Student: The target is acyl carrier protein from Actinomycetes: MTQTIDTAAQDRTIATVREALADVLERELPDLGGDARLFDDYGLDSTGVLDLLMRLEEAFDVEFDTEELEMHHFATVRTLADYVAAAASA

The starting nanobody is: QWQLVESGGGLVQAGGSLRLSCTASGFTVSSVAMGWYRQTAGNEREWVAFIIFKSFINYADSVKGRFTISRDNAKNTVYLQMNSLKPEDTAVYYCAAREYRSVDTSWGQGTPVTVSS

Folding the sequences together gives this model.
């Protein structure tokens, strides 16, 4: 871990990611925690990945480096939230 | 002025293989999301395979283990290797490109694939 993690800030980022995901999927999502898997647990599909990215760029006012993004960044709500938080602080 | 040209379709026996190609102009295939879709008469286009970012690849459940998407950046081309083909794979196959931050999708003309039983 290359930086200090603020648990409250991480929780807010996770909540924002889940809200963006709910918007993409057009339904309410149960709170399965940060380890919930985007594809297997919440049913994100590959067509929704781009829409999710656009919503997160807007929500956090960042541009992601698409040459850096890999599938493991989308493993869980927490892994995506951590990636987003790191991009926003840079 | 994005253009996508599909090729490689044709008639093939069930159990056979085909490789579809999609050559792009006006953009670099590695800089956008690339995918394959297919469509049968009277139905909406169905997603088949997707390659985005450095190594994000995924497939529709109906083709997993039989189809492989790949990208050749030097040729600005995306491929769909289709193995163990079934009659239900019969469709017009479309290459699609979408810039990561755009809501618009660019489509090729389509290449028909017929799998005879």
């Amino acid at each position: 871990m290359t930086q200090t993690i603020d648990t409250a800030a991480q929780d807010r980022t996770i909540a924002t990611v889940r809200e963006a995901l709910a918007d993409v999927l057009e339904r309410e999502l149960p709170d399965l925690g940060g380890d919930a898997r985007l594809f297997d647990d919440y049913g994100l599909d590959s067509t929704g990945v781009l829409d999710l990215l656009m919503r997160l760029e807007e929500a956090f006012d960042v541009e992601f480096d698409t040459e850096e993004l890999e599938m493991h960044h989308f493993a869980t709500v927490r892994t995506l939230a951590d990636y987003v938080a790191a991009a926003a602080s840079a | 002025q994005w253009q996508l040209v599909e090729s490689g379709g044709g008639l093939v026996q069930a159990g056979g293989s085909l490789r579809l190609s999609c050559t792009a102009s006006g953009f670099t295939v590695s800089s956008v999301a690339m995918g394959w879709y297919r469509q049968t008469a009277g139905n909406e286009r169905e997603w088949v395979a997707f390659i985005i970012f450095k190594s994000f690849i995924n497939y529709a459940d109906s083709v997993k283990g039989r189809f492989t998407i790949s990208r050749d950046n030097a040729k600005n081309t995306v491929y769909l290797q289709m193995n163990s083909l079934k009659p239900e794979d019969t469709a017009v196959y479309y290459c699609a490109a979408r810039e990561y931050r755009s809501v618009d999708t660019s489509w090729g003309q389509g290449t028909p694939v017929t799998v005879s039983s």

Tutor: Every structure and outcome here is predicted, and none comes from a measurement.

Student: Numbering sequentially along each chain, the first variant changes the binder's K to R at position 54, N to I at position 58 and R to T at position 101. What happens?

Tutor: Predicted binding is weaker. Originally, K54 in CDR2 forms a salt bridge with target E70, while N58 only grazes the target. R101 in CDR3 pairs with target E57 and hydrogen-bonds to the backbone of target F64. The variant cannot be placed reliably, so losing those polar links is only a possible cause.

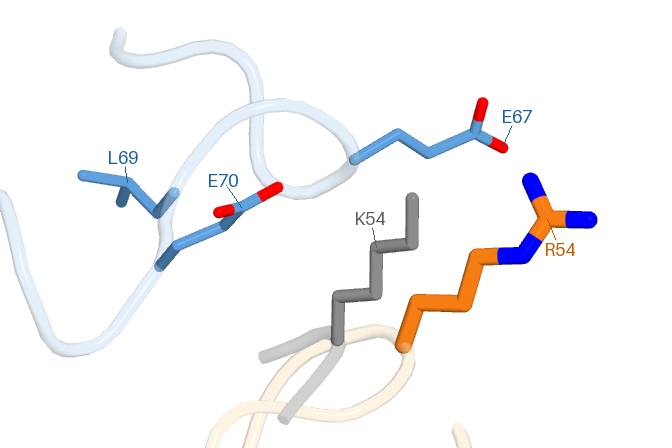
K to R at position 54 is shown near target E67, L69 and E70, with the old side chain gray, the new one orange and target residues blue. Dashes in these pictures mark polar contacts in a single prediction; the text goes by what most predictions agree on, which may be fewer bonds.

Student: Back on the starting design, what about V to I at position 103?

Tutor: It is predicted to be neutral. This CDR3 valine just brushes target M54. The longer isoleucine rests against it, without a clear benefit.

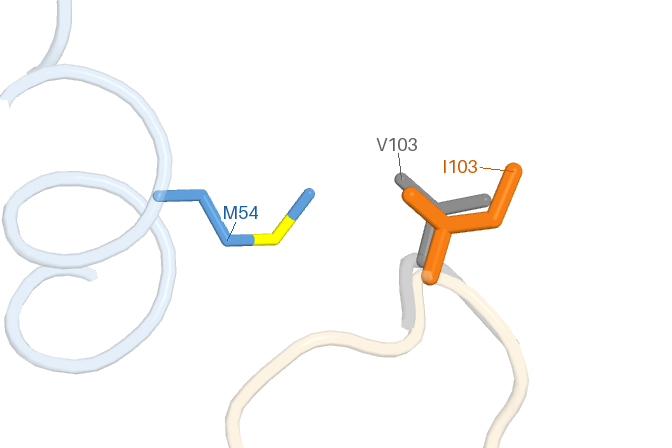
V to I at position 103 is shown beside target M54.

Student: And F to Y at position 56?

Tutor: Predicted affinity is about the same. Either ring at this CDR2 position lies against target F39, V49, M71 and F74, so that hydrophobic patch seems to tolerate the added hydroxyl.

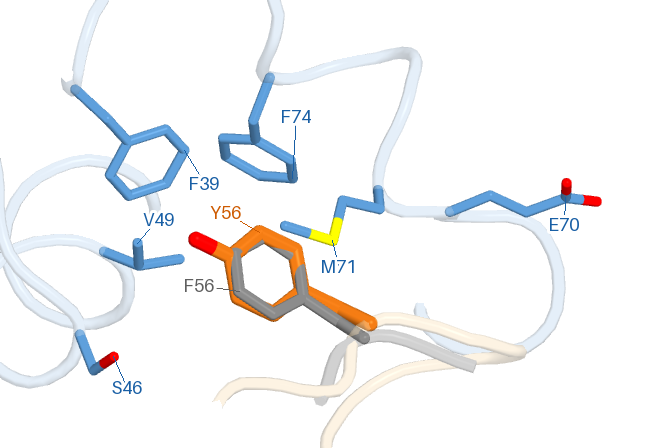
F to Y at position 56 is shown with target F39, V49, M71 and F74.

Student: What about F to T at position 56?

Tutor: That is also predicted to be neutral. Of the ring's partners, threonine keeps only target M71, but it hydrogen-bonds to the backbone of target L69. Binder W47 also gains target D45, and binder F50 gains target F39 and V49, which may offset the loss.

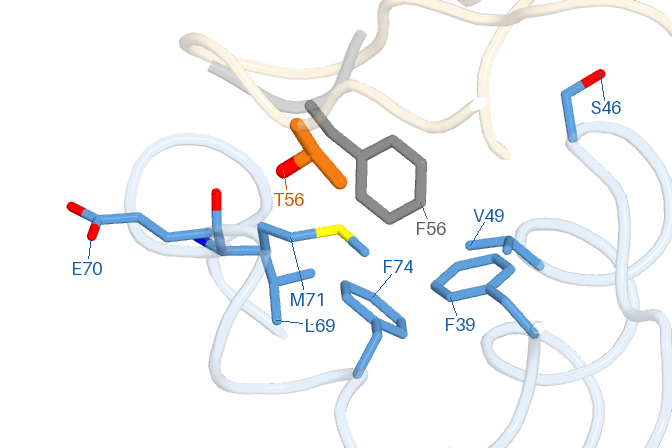
F to T at position 56 is shown with target F39, V49, L69, M71 and F74.

Student: How does S to D at position 55 fare?

Tutor: Predicted binding is essentially unchanged. This CDR2 serine skims target E70, and aspartate skims target L69 instead. Probably neither is engaged enough to matter.

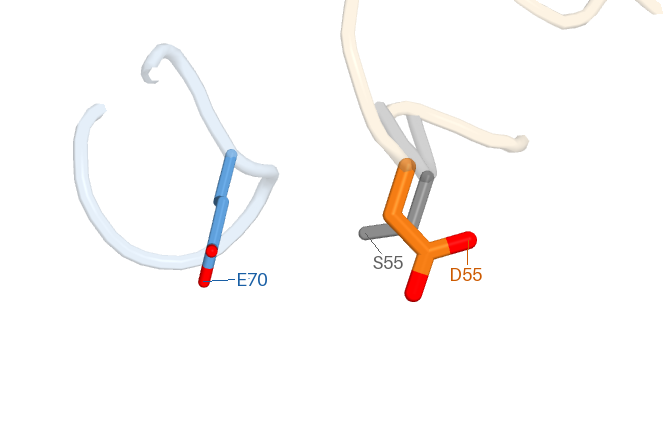
S to D at position 55 is shown near target E70.

Student: Suppose we combine N to L at position 58, R to V at position 98 and Y to W at position 100?

Tutor: The modelled interface holds level. Binder L58 settles against target S46, and in CDR3, W100 reaches target L50 and M54 as well as tyrosine's partner, T66. But binder V98 loses arginine's salt bridge with target D51 and most of its contact with L50. Gains and losses may cancel.

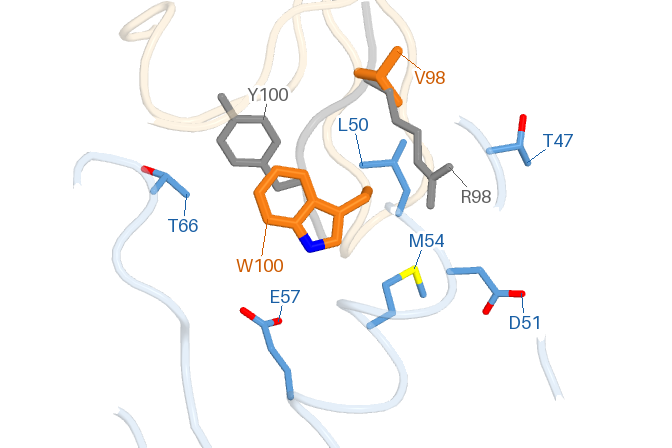
Y to W at position 100 and R to V at position 98 are shown with target L50, D51, M54 and T66.

Student: What does I to L at position 52 do?

Tutor: It is predicted to be neutral. This CDR2 side chain shifts from target V49 to L50, apparently an even trade of hydrophobic neighbours in this setting.

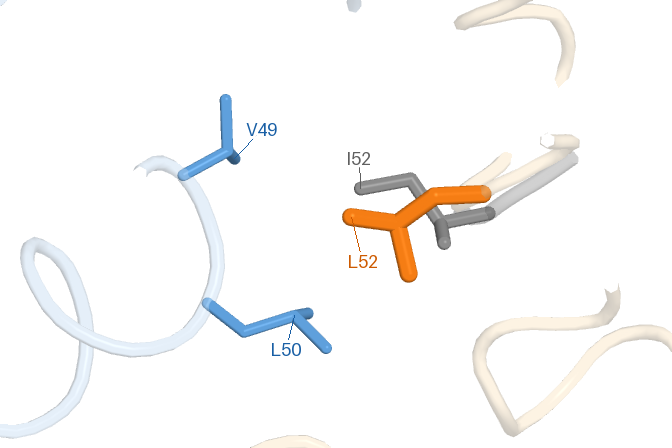
I to L at position 52 is shown with target V49 and L50.

Student: And I to N at position 57?

Tutor: Predicted affinity hardly moves. This CDR2 isoleucine has only a glancing contact with target M71, and asparagine has no lasting partner, so little seems at stake. The starting sequence remains the best design so far.

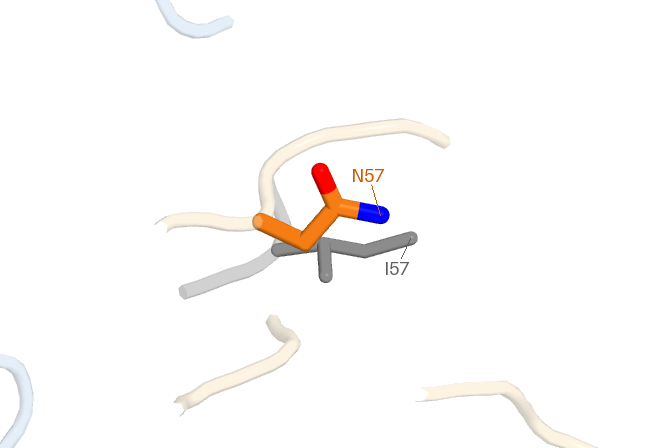
I to N at position 57 is shown, with no target residue close enough to draw.

Student: What about F to I at position 56?

Tutor: This is predicted to be beneficial, and it becomes the best design so far. Isoleucine keeps target F39, M71 and F74, gives up V49, and adds L69 and E70. Binder F50 gains target F39 and D45, while framework W47 moves from target S46 to D45. Since tyrosine and threonine bring no gain, the patch may prefer a side chain that is both compact and fully hydrophobic.

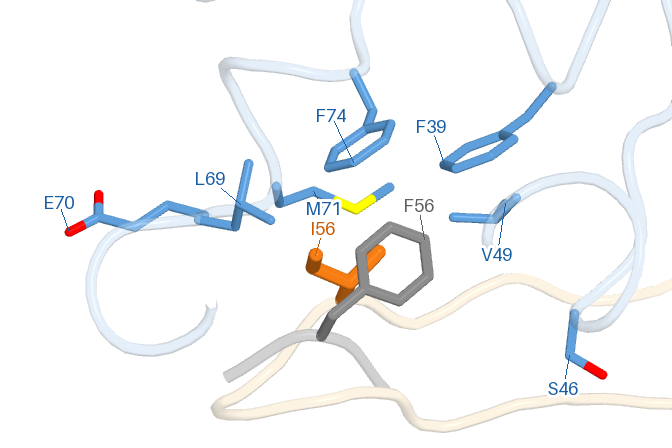
F to I at position 56 is shown with target F39, V49, L69, E70, M71 and F74.

Student: From there, what about K to H at position 54, I to W at position 56 and R to W at position 98?

Tutor: Predicted binding is far weaker. Beforehand, binder K54 only grazes target E67, I56 sits in the hydrophobic patch, and R98 touches target L50 and pairs with D51. No dependable arrangement emerges afterwards. Crowding by tryptophan or the missing charge could be responsible, but the mutations cannot be separated.

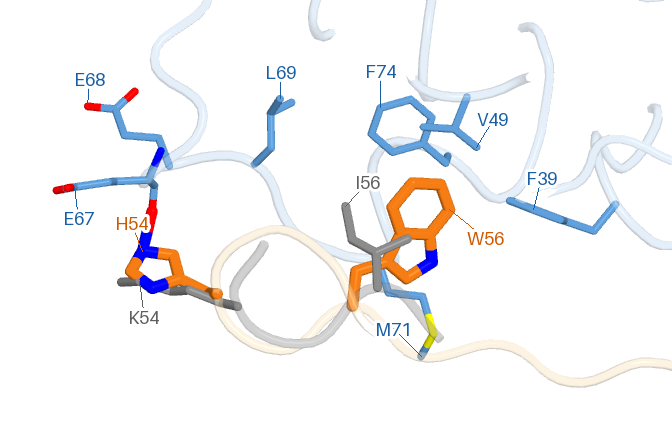
I to W at position 56 and K to H at position 54 are shown with target F39, E67, M71 and F74.

Student: And F to I at position 53, I to R at position 56 and Y to L at position 100?

Tutor: That variant is a much poorer predicted binder. In the best design so far, F53 in CDR2 and Y100 both lean on target L50, L53 and T66, and Y100 hydrogen-bonds to target E57. The variant's placement is uncertain, though removing both rings and putting a charge at a hydrophobic patch are plausible costs.

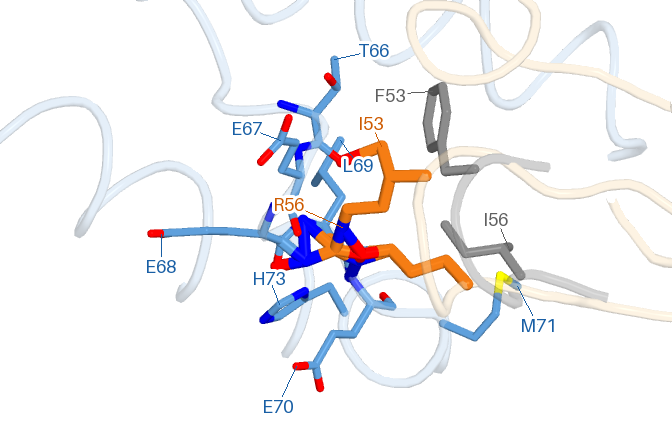
I to R at position 56 and F to I at position 53 are shown with target T66, L69, E70 and M71.

Student: What comes of E to S at position 99, V to L at position 103 and T to I at position 105?

Tutor: Predicted affinity is much higher, so these CDR3 mutations join I56 in the best design so far. None of the replaced residues holds a steady contact. Now L103 lies against target L50 and M54, S99 brushes target L50, and I105 stays unengaged. Binder R98 trades its salt bridge with target D51 for a hydrogen bond to T47, while binder W47 and I56 lose target D45 and L69, respectively. Better hydrophobic coverage and less negative charge near an acidic target may both help, but no mutation is isolated.

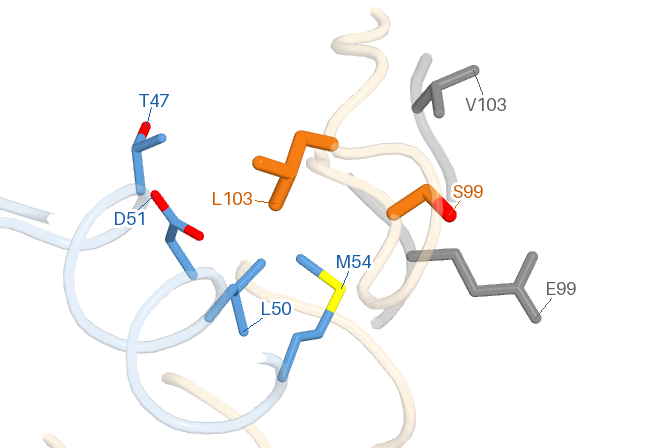
V to L at position 103 and E to S at position 99 are shown with target T47, L50, D51 and M54.

Student: On that design, what about F to Q at position 50, N to M at position 58 and R to H at position 101?

Tutor: The modelled interface deteriorates sharply. In CDR2, F50 covers target F39, D45 and S46, whereas glutamine keeps only S46, with a hydrogen bond. Binder M58 extends beyond target F39 to S46, V49 and M71. However, H101 replaces the salt bridge to target E57 with a hydrogen bond, and binder R98 loses target T47. The new contacts apparently cannot compensate.

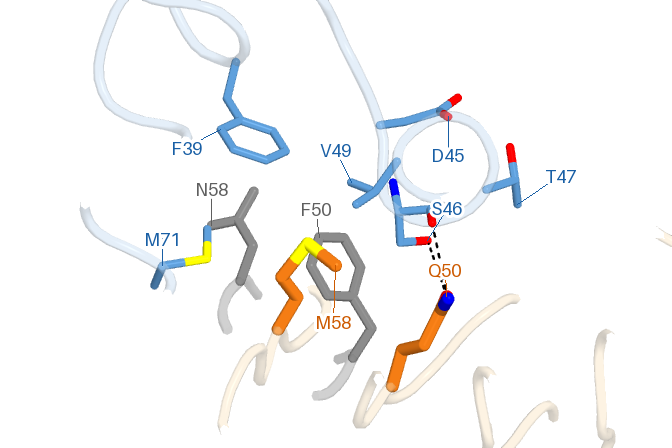
F to Q at position 50 and N to M at position 58 are shown with target F39, D45, S46, V49 and M71.

Student: How about R to H at position 98, Y to V at position 100 and L to Y at position 103?

Tutor: Together they are predicted to be strongly deleterious. H98 keeps target L50 but loses T47. V100 merely skims target L50 and M54, giving up tyrosine's broad contact and its hydrogen bond to target E57. Y103 retains target M54 but not L50. CDR3 covers less of this helix, which probably explains the drop.

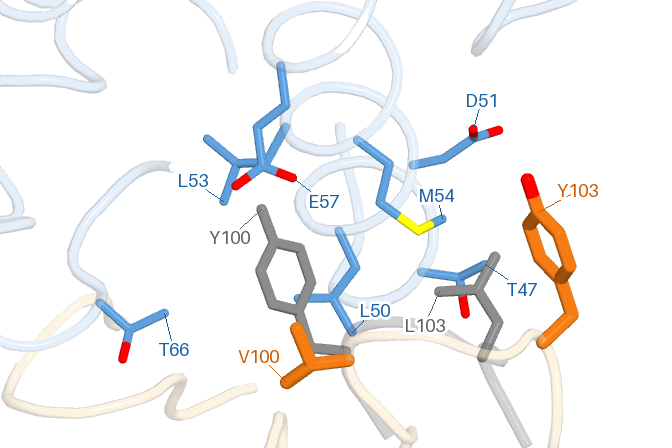
Y to V at position 100 and L to Y at position 103 are shown with target L50, L53, M54, E57 and T66.

Student: What does F to T at position 50 do alone?

Tutor: Predicted affinity is far lower. The ring spans target F39, D45 and S46, and with threonine the complex has no trustworthy geometry. A small polar side chain presumably cannot cover that surface, and the glutamine variant also fits a need for the ring.

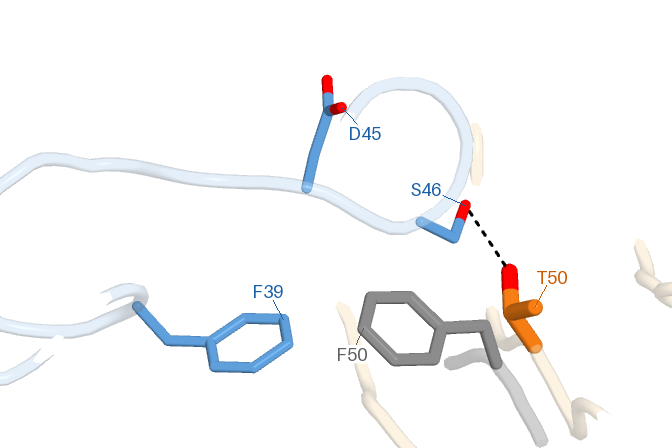
F to T at position 50 is shown with target F39, D45 and S46.

Student: And I to L at position 52, in the present design?

Tutor: Here predicted binding is much weaker. Isoleucine contacts target S46 and V49, while leucine moves to L50. Despite some gains nearby, binder K54 loses its salt bridge with target E70, and binder L103 loses target L50 and M54. The same mutation is neutral in the starting design, so its cost seems to depend on the surrounding interface.

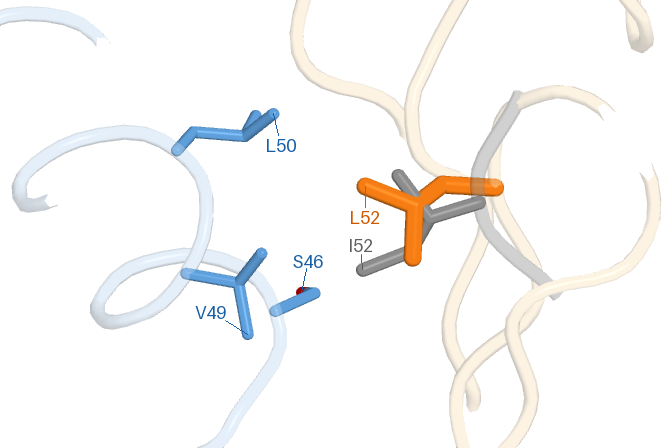
I to L at position 52 is shown with target S46, V49 and L50.

Student: What about F to I at position 53, R to G at position 98 and R to Q at position 101?

Tutor: This is a far poorer predicted binder. Beforehand, F53 rests on target L50, T66 and L69, R98 hydrogen-bonds to target T47, and R101 pairs with target E57. The variant has no reliable binding position, so the contacts cannot show which loss matters most.

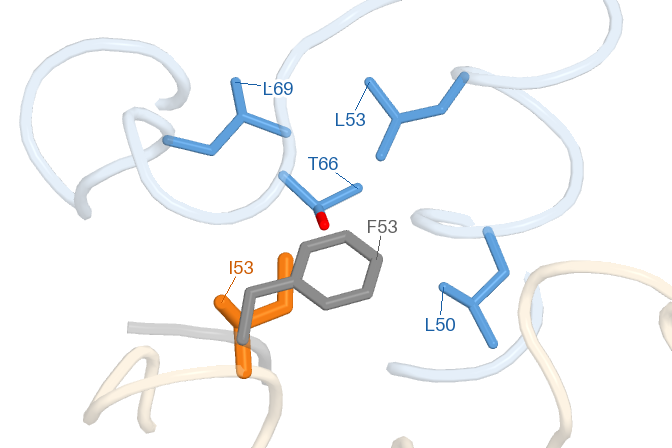
F to I at position 53 is shown with target L50, L53, T66 and L69.

Student: Which design is best overall?

Tutor: It carries F to I at position 56, E to S at position 99, V to L at position 103 and T to I at position 105. Its interface is confidently modelled, and predicted binding is far stronger than at the start.

Its sequence is: QWQLVESGGGLVQAGGSLRLSCTASGFTVSSVAMGWYRQTAGNEREWVAFIIFKSIINYADSVKGRFTISRDNAKNTVYLQMNSLKPEDTAVYYCAARSYRSLDISWGQGTPVTVSS

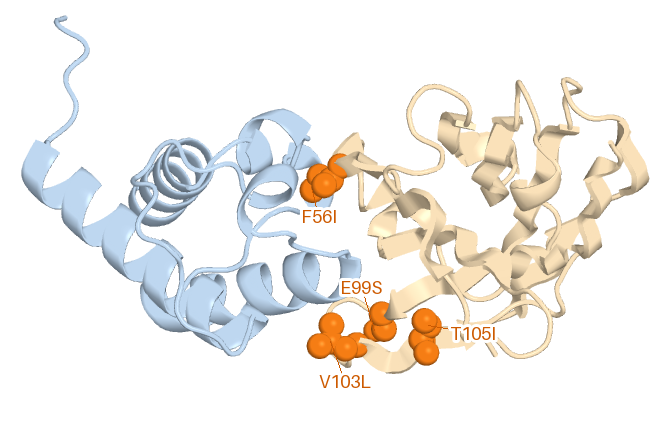
The whole final complex is shown with the target pale blue, the binder pale orange and the side chains that differ from the start as orange spheres.

Student: So what does this target want from a binder?

Tutor: The predictions favor hydrophobic coverage bordered by polar links. In CDR2, that means aromatic F50 over target F39, D45 and S46, branched I52 against target V49, aromatic F53 by target L50, T66 and L69, and compact I56 on target F39, M71 and F74. In CDR3, aromatic Y100 and aliphatic L103 cover target L50 and M54. Positively charged binder K54 and R101 meet target E70 and E57, while binder R98 hydrogen-bonds to target T47.

They disfavor a small polar residue at binder position 50 and, in the final setting, leucine at 52. Very bulky or charged residues at 56, losing the rings at 53 and 100, and stripping the positive charges also look risky, though that evidence comes only from combined mutations.